# Fitting a nanobody to a cyanobacterial DUF2808 protein

A phenylalanine sits in a loop of the target, offering its aromatic ring to an approaching binder. Nearby lie a second loop and a strand in which polar and hydrophobic side chains alternate. The target is a DUF2808 domain-containing protein from Cyanobacteriota, and the binder is a 116-residue nanobody. All structures and outcomes here are computed, and none has been checked by experiment.

Target sequence: MSRVSLLPMRRTLGWSIAACLLVTTVFAPSAAADTRKTFCHLNVKTPVLKKTQNSAKCQFSQFQGNAYVVMYPASRSPLEFQFPVAQQGLTYQRANYEEGVKFTTPFLTLKVFWADPGTDRKF

Starting nanobody: QLQLVESGGGLVQAGGSLRLSCTASGSTYHMGWFRQGPGKEREFVAVISRSGDRTYYVDSVKGRFTISRDNAKNTLYLQMNSLKSEDTAVYYCAANIRNSVTFNYWGKGTRVTVSS

Predicted starting complex, target first:
């Protein structure tokens, strides 16, 4: 029952130029959020994930403040993170930035960038 | 919904030992112990993999504390030896029901007081 069934990101499947456009592309998901393709940097203190800092592509999903991240490191299985809004300020801290979002727990920091930061990380 | 119930906290003199238990209401993946001392933020103490084959401890407790689990009983343990006054805290059990990096289920905690 703890499945992430929520779709935190909105998706627009295209639009027409001035009422002259494709009928098959004209719909906006009513309230569904889509998963965003993002870029993650992970710093952890526990060996459950091996003691490595990882930068990898990730997917960010959010619904009603509940955030979900799936990170795809090249050398291991995907890593899943759940940040329920009810636990914000209790088991993790969240900081929002124009360039992304940072999650901090007692044993990890996860930075999610909306665009590839390269070597220029703003936070 | 997974429930976690800690037990075994109490008052103990410095140099003494105490064993904490945490019973989960169902199967779990990795589990861990955290603690919050007076006026401090909650800090990591120890974590154990689902099978129990991997463990990790904060440096301040290495060699003194041992985390273990019994999956047949859905129970997590923390054996605390050579206790110091600095170990005084509320100890929390944490877990998840899926292979997730985060801990999304927490107990209410059990208080450990180490007197000198």
């Amino acid at each position: 029952m703890s499945r992430v069934s929520l779709l935190p990101m909105r998706r627009t499947l295209g639009w027409s130029i001035a009422a002259c456009l494709l009928v098959t592309t004209v719909f906006a998901p009513s309230a569904a959020a889509d998963t965003r393709k993002t870029f993650c940097h992970l710093n952890v203190k526990t060996p459950v994930l091996k003691k490595t800092q990882n930068s990898a592509k990730c997917q960010f999903s959010q619904f009603q403040g509940n955030a979900y991240v799936v990170m795809y490191p090249a050398s291991r299985s995907p890593l899943e993170f759940q940040f329920p809004v009810a636990q914000q300020g209790l088991t993790y801290q969240r900081a929002n930035y124009e360039e992304g979002v940072k999650f901090t727990t007692p044993f990890l920091t996860l930075k999610v960038f909306w665009a590839d930061p390269g070597t220029d990380r703003k936070f | 919904q997974l429930q976690l119930v800690e037990s075994g906290g109490g008052l103990v003199q410095a140099g003494g030992s105490l064993r904490l238990s945490c019973t989960a209401s169902g199967s779990t993946y990795h589990m861990g112990w955290f603690r919050q001392g007076p006026g401090k933020e909650r800090e990591f103490v120890a974590v154990i993999s689902r099978s129990g084959d991997r463990t990790y401890y904060v440096d301040s407790v290495k060699g003194r504390f041992t985390i273990s689990r019994d999956n047949a009983k859905n129970t997590l343990y923390l054996q605390m030896n050579s206790l110091k006054s600095e170990d005084t805290a509320v100890y929390y059990c944490a877990a998840n029901i899926r292979n997730s990096v985060t801990f999304n289920y927490w107990g209410k905690g059990t208080r450990v007081t180490v007197s000198s």

Residues are numbered sequentially along each chain, not by an antibody scheme. Each trial alters the incumbent, the best nanobody so far, and is judged against it.

## Trial 1: Y56H and S100V

In the starting binder, Y56 rests against target K45, T46 and P47, while S100 hydrogen bonds to the backbone of target E80. With both substitutions, predicted binding is much stronger, and this variant becomes the incumbent.

H56 keeps T46 and P47, and V100 lies against target E80 and Q82. Binder R54 also no longer sits close to the like charge of target K50. A smaller ring and a strand-friendly valine could both help, but this trial cannot separate them.

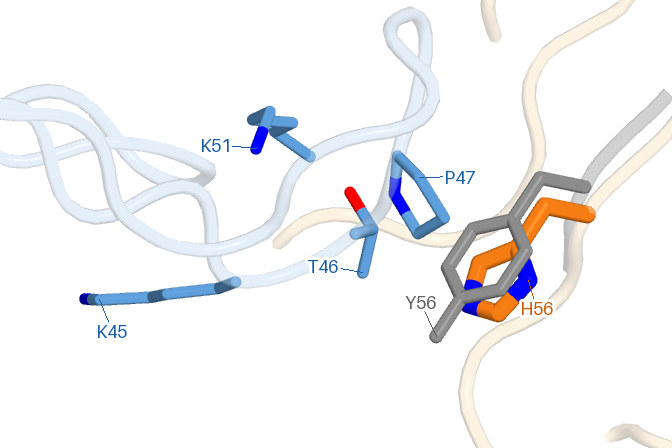
Y56H, with the old side chain in gray, the new one in orange, and target K45, T46, P47 and K51 in blue. In every panel, a dashed line is a polar contact in that particular model; only those that persist from model to model count as bonds in the text.

## Trial 2: N104D

Binder N104 touches target Q82, hydrogen bonds to its backbone, and makes a backbone hydrogen bond to target Q87. The aspartate variant is expected to be a much weaker binder. It cannot be placed reliably on the target. Aspartate has nearly the same shape as asparagine, so its negative charge, facing backbone oxygen, is a likely culprit.

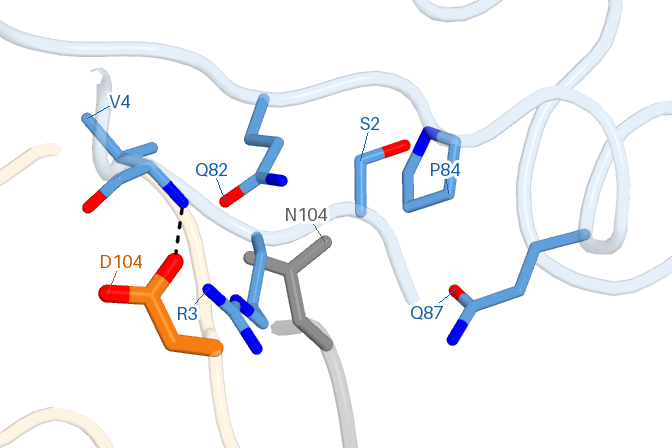
N104D with nearby target residues, including R3, Q82, P84 and Q87.

## Trial 3: F103R and N104M

Binder F103 leans on target F107, the loop phenylalanine, while N104 engages target Q82 and Q87. Replacing both weakens predicted binding sharply. No dependable complex emerges. Putting a charge at a hydrophobic contact may be costly, although the methionine could also be responsible.

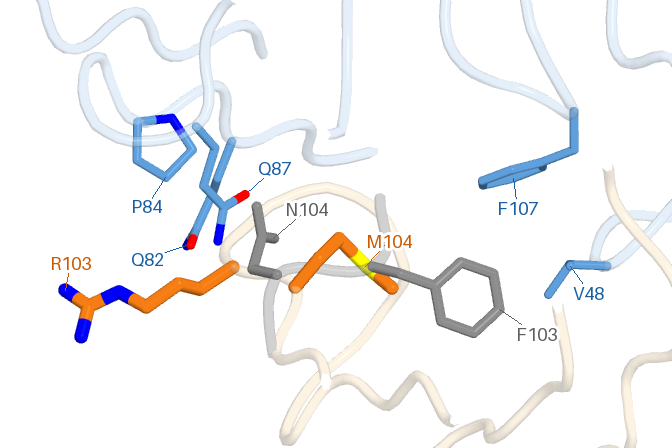
F103R and N104M laid onto the incumbent's pose, near target Q82, P84, Q87 and F107.

## Trial 4: N104P

Proline replaces the binder asparagine that bonds to target Q82 and Q87. Predicted binding is essentially unchanged, and the incumbent stays. P104 gives up the hydrogen bonds and nestles against target Q82 and P84. Those bonds therefore seem dispensable when a compact, neutral side chain supplies packing instead.

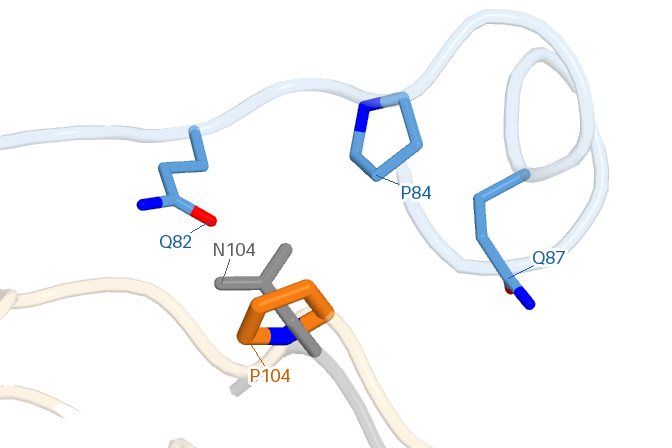
N104P beside target Q82, P84 and Q87.

## Trial 5: V101P

Binder V101 touches target L79 and F81 with its side chain and pairs backbone to backbone with target E80. Proline here gives far weaker predicted binding. The binder's position becomes uncertain. Proline lacks a backbone amide hydrogen and restricts the chain's shape, either of which could spoil pairing with the target strand.

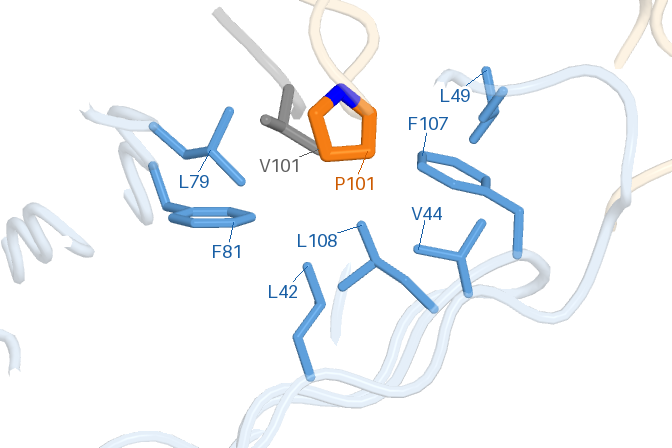
V101P among target residues including L49, L79, F81 and L108.

## Trial 6: V100P

One position earlier, binder V100 lies against target E80 and Q82. This variant is expected to be a much weaker binder. With no trustworthy pose to inspect, a reasonable guess is that proline distorts the stretch running alongside the target strand.

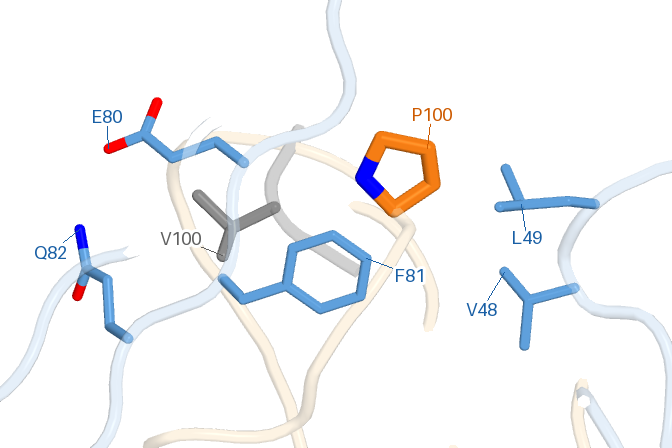
V100P laid onto the incumbent's pose, near target E80, F81 and Q82.

## Trial 7: R54S and N104D

Binder R54 only grazes target V48, while N104 holds target Q82 and Q87. Predicted binding is far weaker with the pair, and no clear arrangement is found. N104D alone has a similar effect, so little can be learned about the serine.

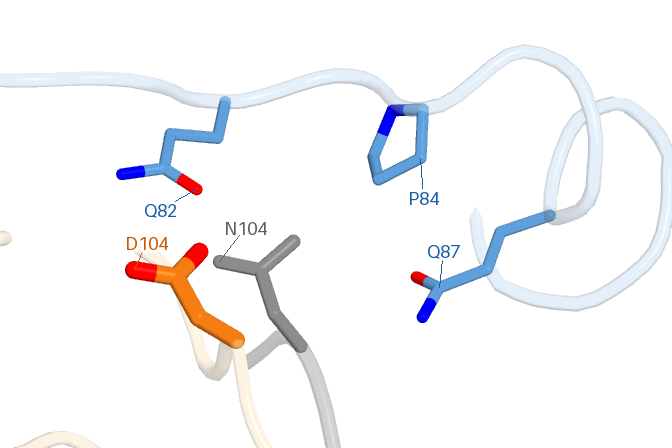
The N104D substitution beside target Q82, P84 and Q87.

## Trial 8: V100L and V101W

Both binder valines grow: V100, which touches target E80 and Q82, and V101, which touches target L79 and F81. The result is expected to be a weaker binder.

L100 keeps the same neighbors. W101 retains its contacts, including the backbone bond to E80, and also reaches target L42 and V44. The pose shifts, bringing binder F44 and V47 onto target F107. The added bulk may push the nanobody into a poorer fit despite these extra contacts.

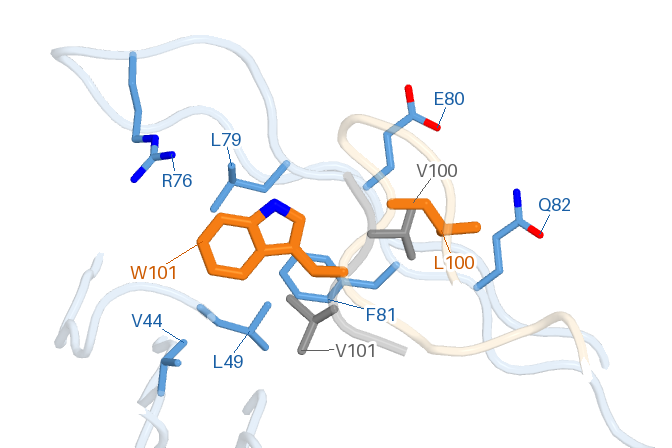
V100L and V101W near target V44, L79, E80, F81 and Q82, with the old binder laid onto the new pose.

## Trial 9: R54W

Tryptophan replaces the binder arginine that brushes target V48. Predicted binding becomes much weaker. W54 settles on target T46 and V48, while binder F34 loses target F107 and binder F44 loses T46. Binder V47 and H56 pick up target F107 and K45, respectively. The large ring may unsettle the surrounding packing, though these trades do not clearly explain so large a loss.

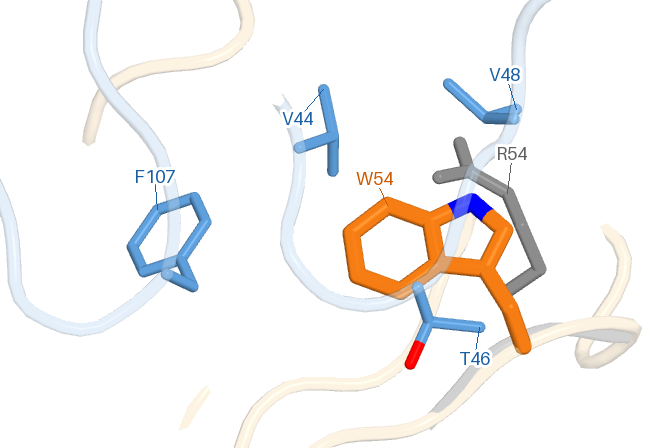
R54W near target V44, T46, V48 and F107, with the old binder laid onto the new pose.

## Trial 10: V100H

Binder V100 meets two polar target residues, E80 and Q82. With histidine there, the design is expected to be a much stronger binder, and it becomes the incumbent.

H100 both touches E80 and hydrogen bonds to it, which valine's side chain cannot do. Elsewhere, binder H56 gains a hydrogen bond to target T46, and binder F44 leaves T46 to join binder V47 on target F107. The salt bridge from binder R98 to E80 disappears. Histidine probably suits the glutamate better than valine does, although the wider adjustments may share the credit.

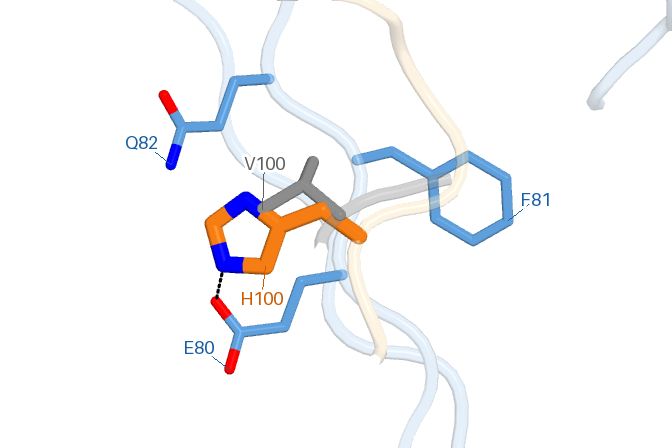
V100H beside target E80, F81 and Q82.

## Trial 11: H100I and N104D

Binder H100 hydrogen bonds to target E80, and N104 to the backbone of target Q82. Changing both leaves predicted binding far weaker, with no convincing pose. Isoleucine cannot make histidine's bond, but the aspartate could account for the loss by itself.

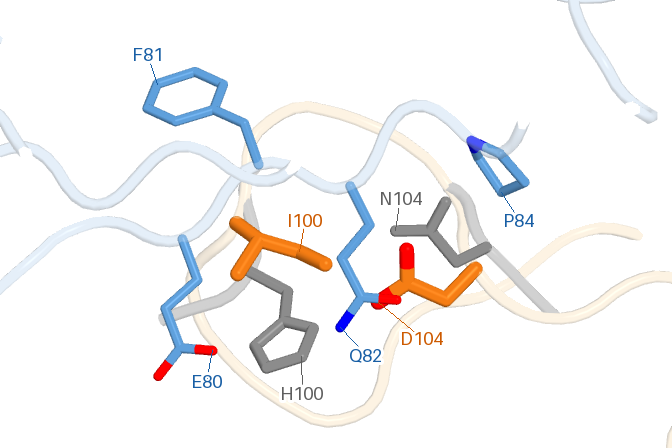
H100I and N104D laid onto the incumbent's pose, near target E80, F81, Q82 and P84.

## Trial 12: R54F and H56I

In this incumbent, R54 hydrogen bonds to the backbone of target P47 and V48 and touches V48 and K50. Binder H56 bonds to target T46 and rests on T46 and P47. The double variant is expected to be a much weaker binder. Its placement is unresolved, but neither new side chain can hydrogen bond, which plausibly leaves this target loop short of polar partners.

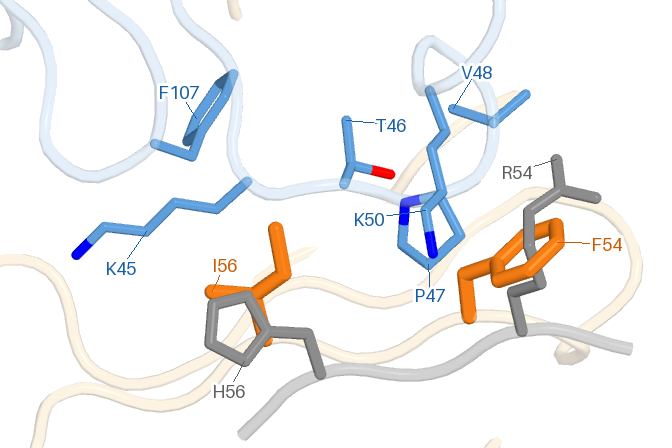
R54F and H56I near target residues including T46, P47, V48 and K50.

## Trial 13: H56Y

Binder H56, which sits against target T46 and P47, returns to the starting tyrosine. Predicted binding is weaker. Y56 touches the same two residues but lacks the hydrogen bond to T46, while binder H100 gains one to target Q82. Histidine's smaller ring seems to place a polar atom where the threonine can use it.

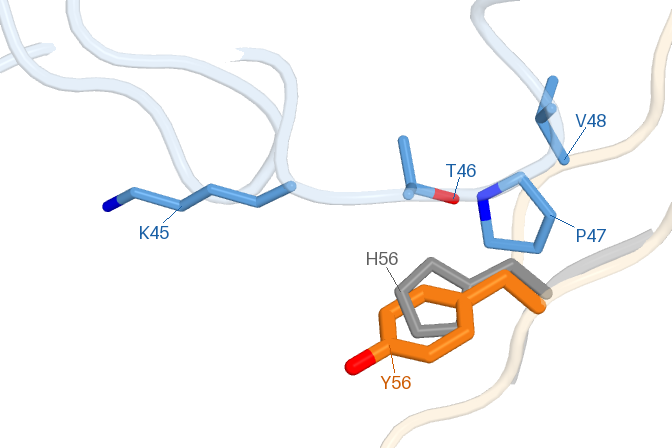
H56Y beside target K45, T46, P47 and V48.

## Trial 14: F103M

Methionine replaces the binder ring that contacts target F107. The variant is expected to be a far weaker binder. M103 still reaches F107 and binder H100 gains a bond to target Q82, but binder H56 loses its hold on target T46. A flexible chain may brace the nanobody less well than a flat aromatic ring, with effects felt across the interface.

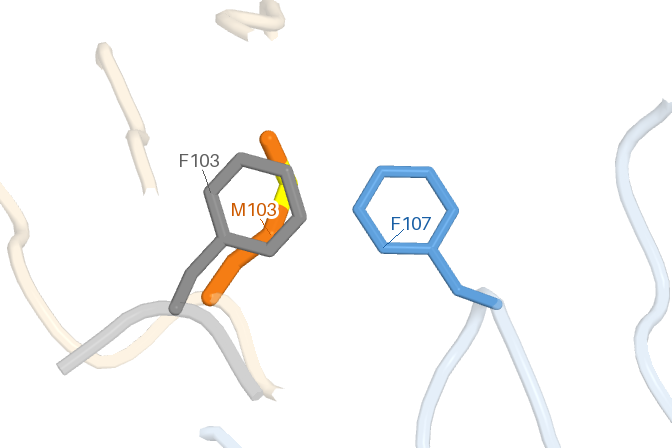
F103M beside target F107.

## Trial 15: H30E and T102P

Binder H30 touches target V48. Binder T102 lies against target F81 and F83 and hydrogen bonds to the backbone of Q82. Together, the substitutions make predicted binding much weaker, and the complex cannot be modelled with confidence. Proline may disrupt the fit along the strand, or glutamate may sit poorly beside a hydrophobic valine.

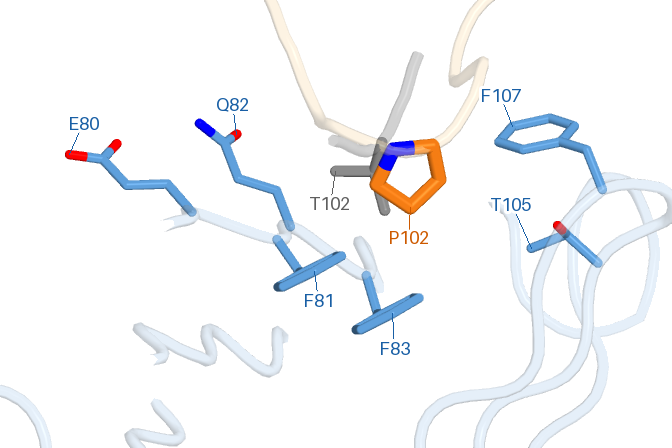
The T102P substitution among target residues including F81, Q82 and F83.

## Trial 16: H56Y and N104D

Binder H56 hydrogen bonds to target T46, and N104 to the backbone of target Q82. With tyrosine and aspartate in their places, predicted binding is far weaker. No reliable pose appears. Each substitution is unfavorable alone, and there is no sign that one offsets the other.

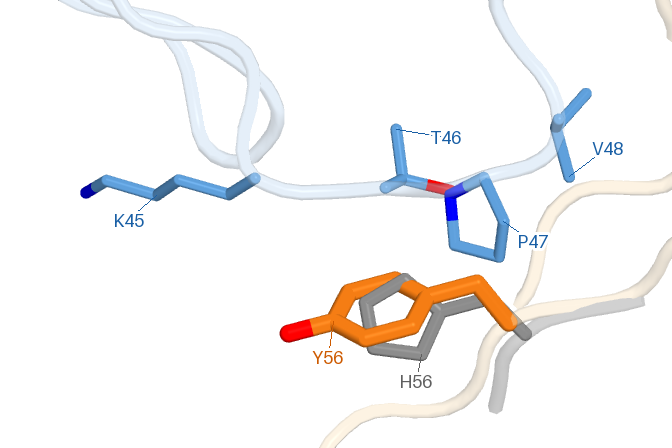
The H56Y substitution near target K45, T46, P47 and V48.

## Trial 17: V101I

Binder V101 now sits among target L79, F81 and L108, with its backbone bonded to target E80. Isoleucine leaves predicted binding about the same, so the incumbent is kept. I101 trades L79 for target L49 and preserves the rest, while binder H100 adds a bond to target Q82. This hydrophobic patch appears to accept one extra carbon without rewarding it.

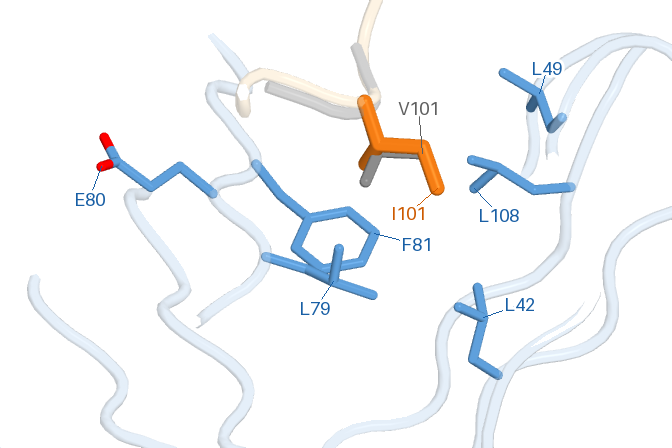
V101I among target residues including L49, L79, F81 and L108.

## What this target wants from a binder

The best design is the one from trial 10. It differs from the start by Y56H and S100H and is expected to be a much stronger binder, with a confidently modelled interface.

Final nanobody: QLQLVESGGGLVQAGGSLRLSCTASGSTYHMGWFRQGPGKEREFVAVISRSGDRTHYVDSVKGRFTISRDNAKNTLYLQMNSLKSEDTAVYYCAANIRNHVTFNYWGKGTRVTVSS

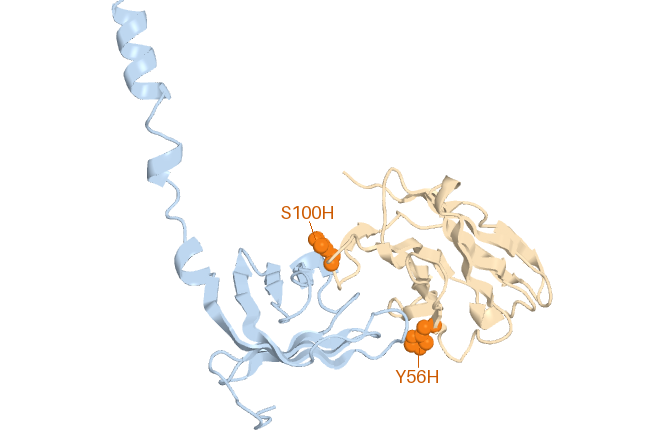
The whole final complex, with the target in pale blue, the binder in pale orange, and side chains that differ from the start as orange spheres.

The predictions favor a binder whose residues 99 to 104 follow the target strand, with N99 and V101 pairing with the backbone of target E80. They prefer histidine at binder position 100, facing that glutamate, and a moderate hydrophobic side chain, valine or isoleucine, at 101. Binder T102 and N104 bond to the backbone of target Q82, though proline serves about equally well at 104.

At target F107, the predictions favor an aromatic ring at binder position 103, joined by binder F34, F44 and V47. Along the target loop from T46 to K50, they favor hydrogen-bonding partners, supplied by binder R54 and H56.

They disfavor proline at binder positions 100 and 101, aspartate at 104, methionine at 103, tryptophan at 54 and, less severely, tyrosine at 56 or the bulky pairing of L100 with W101.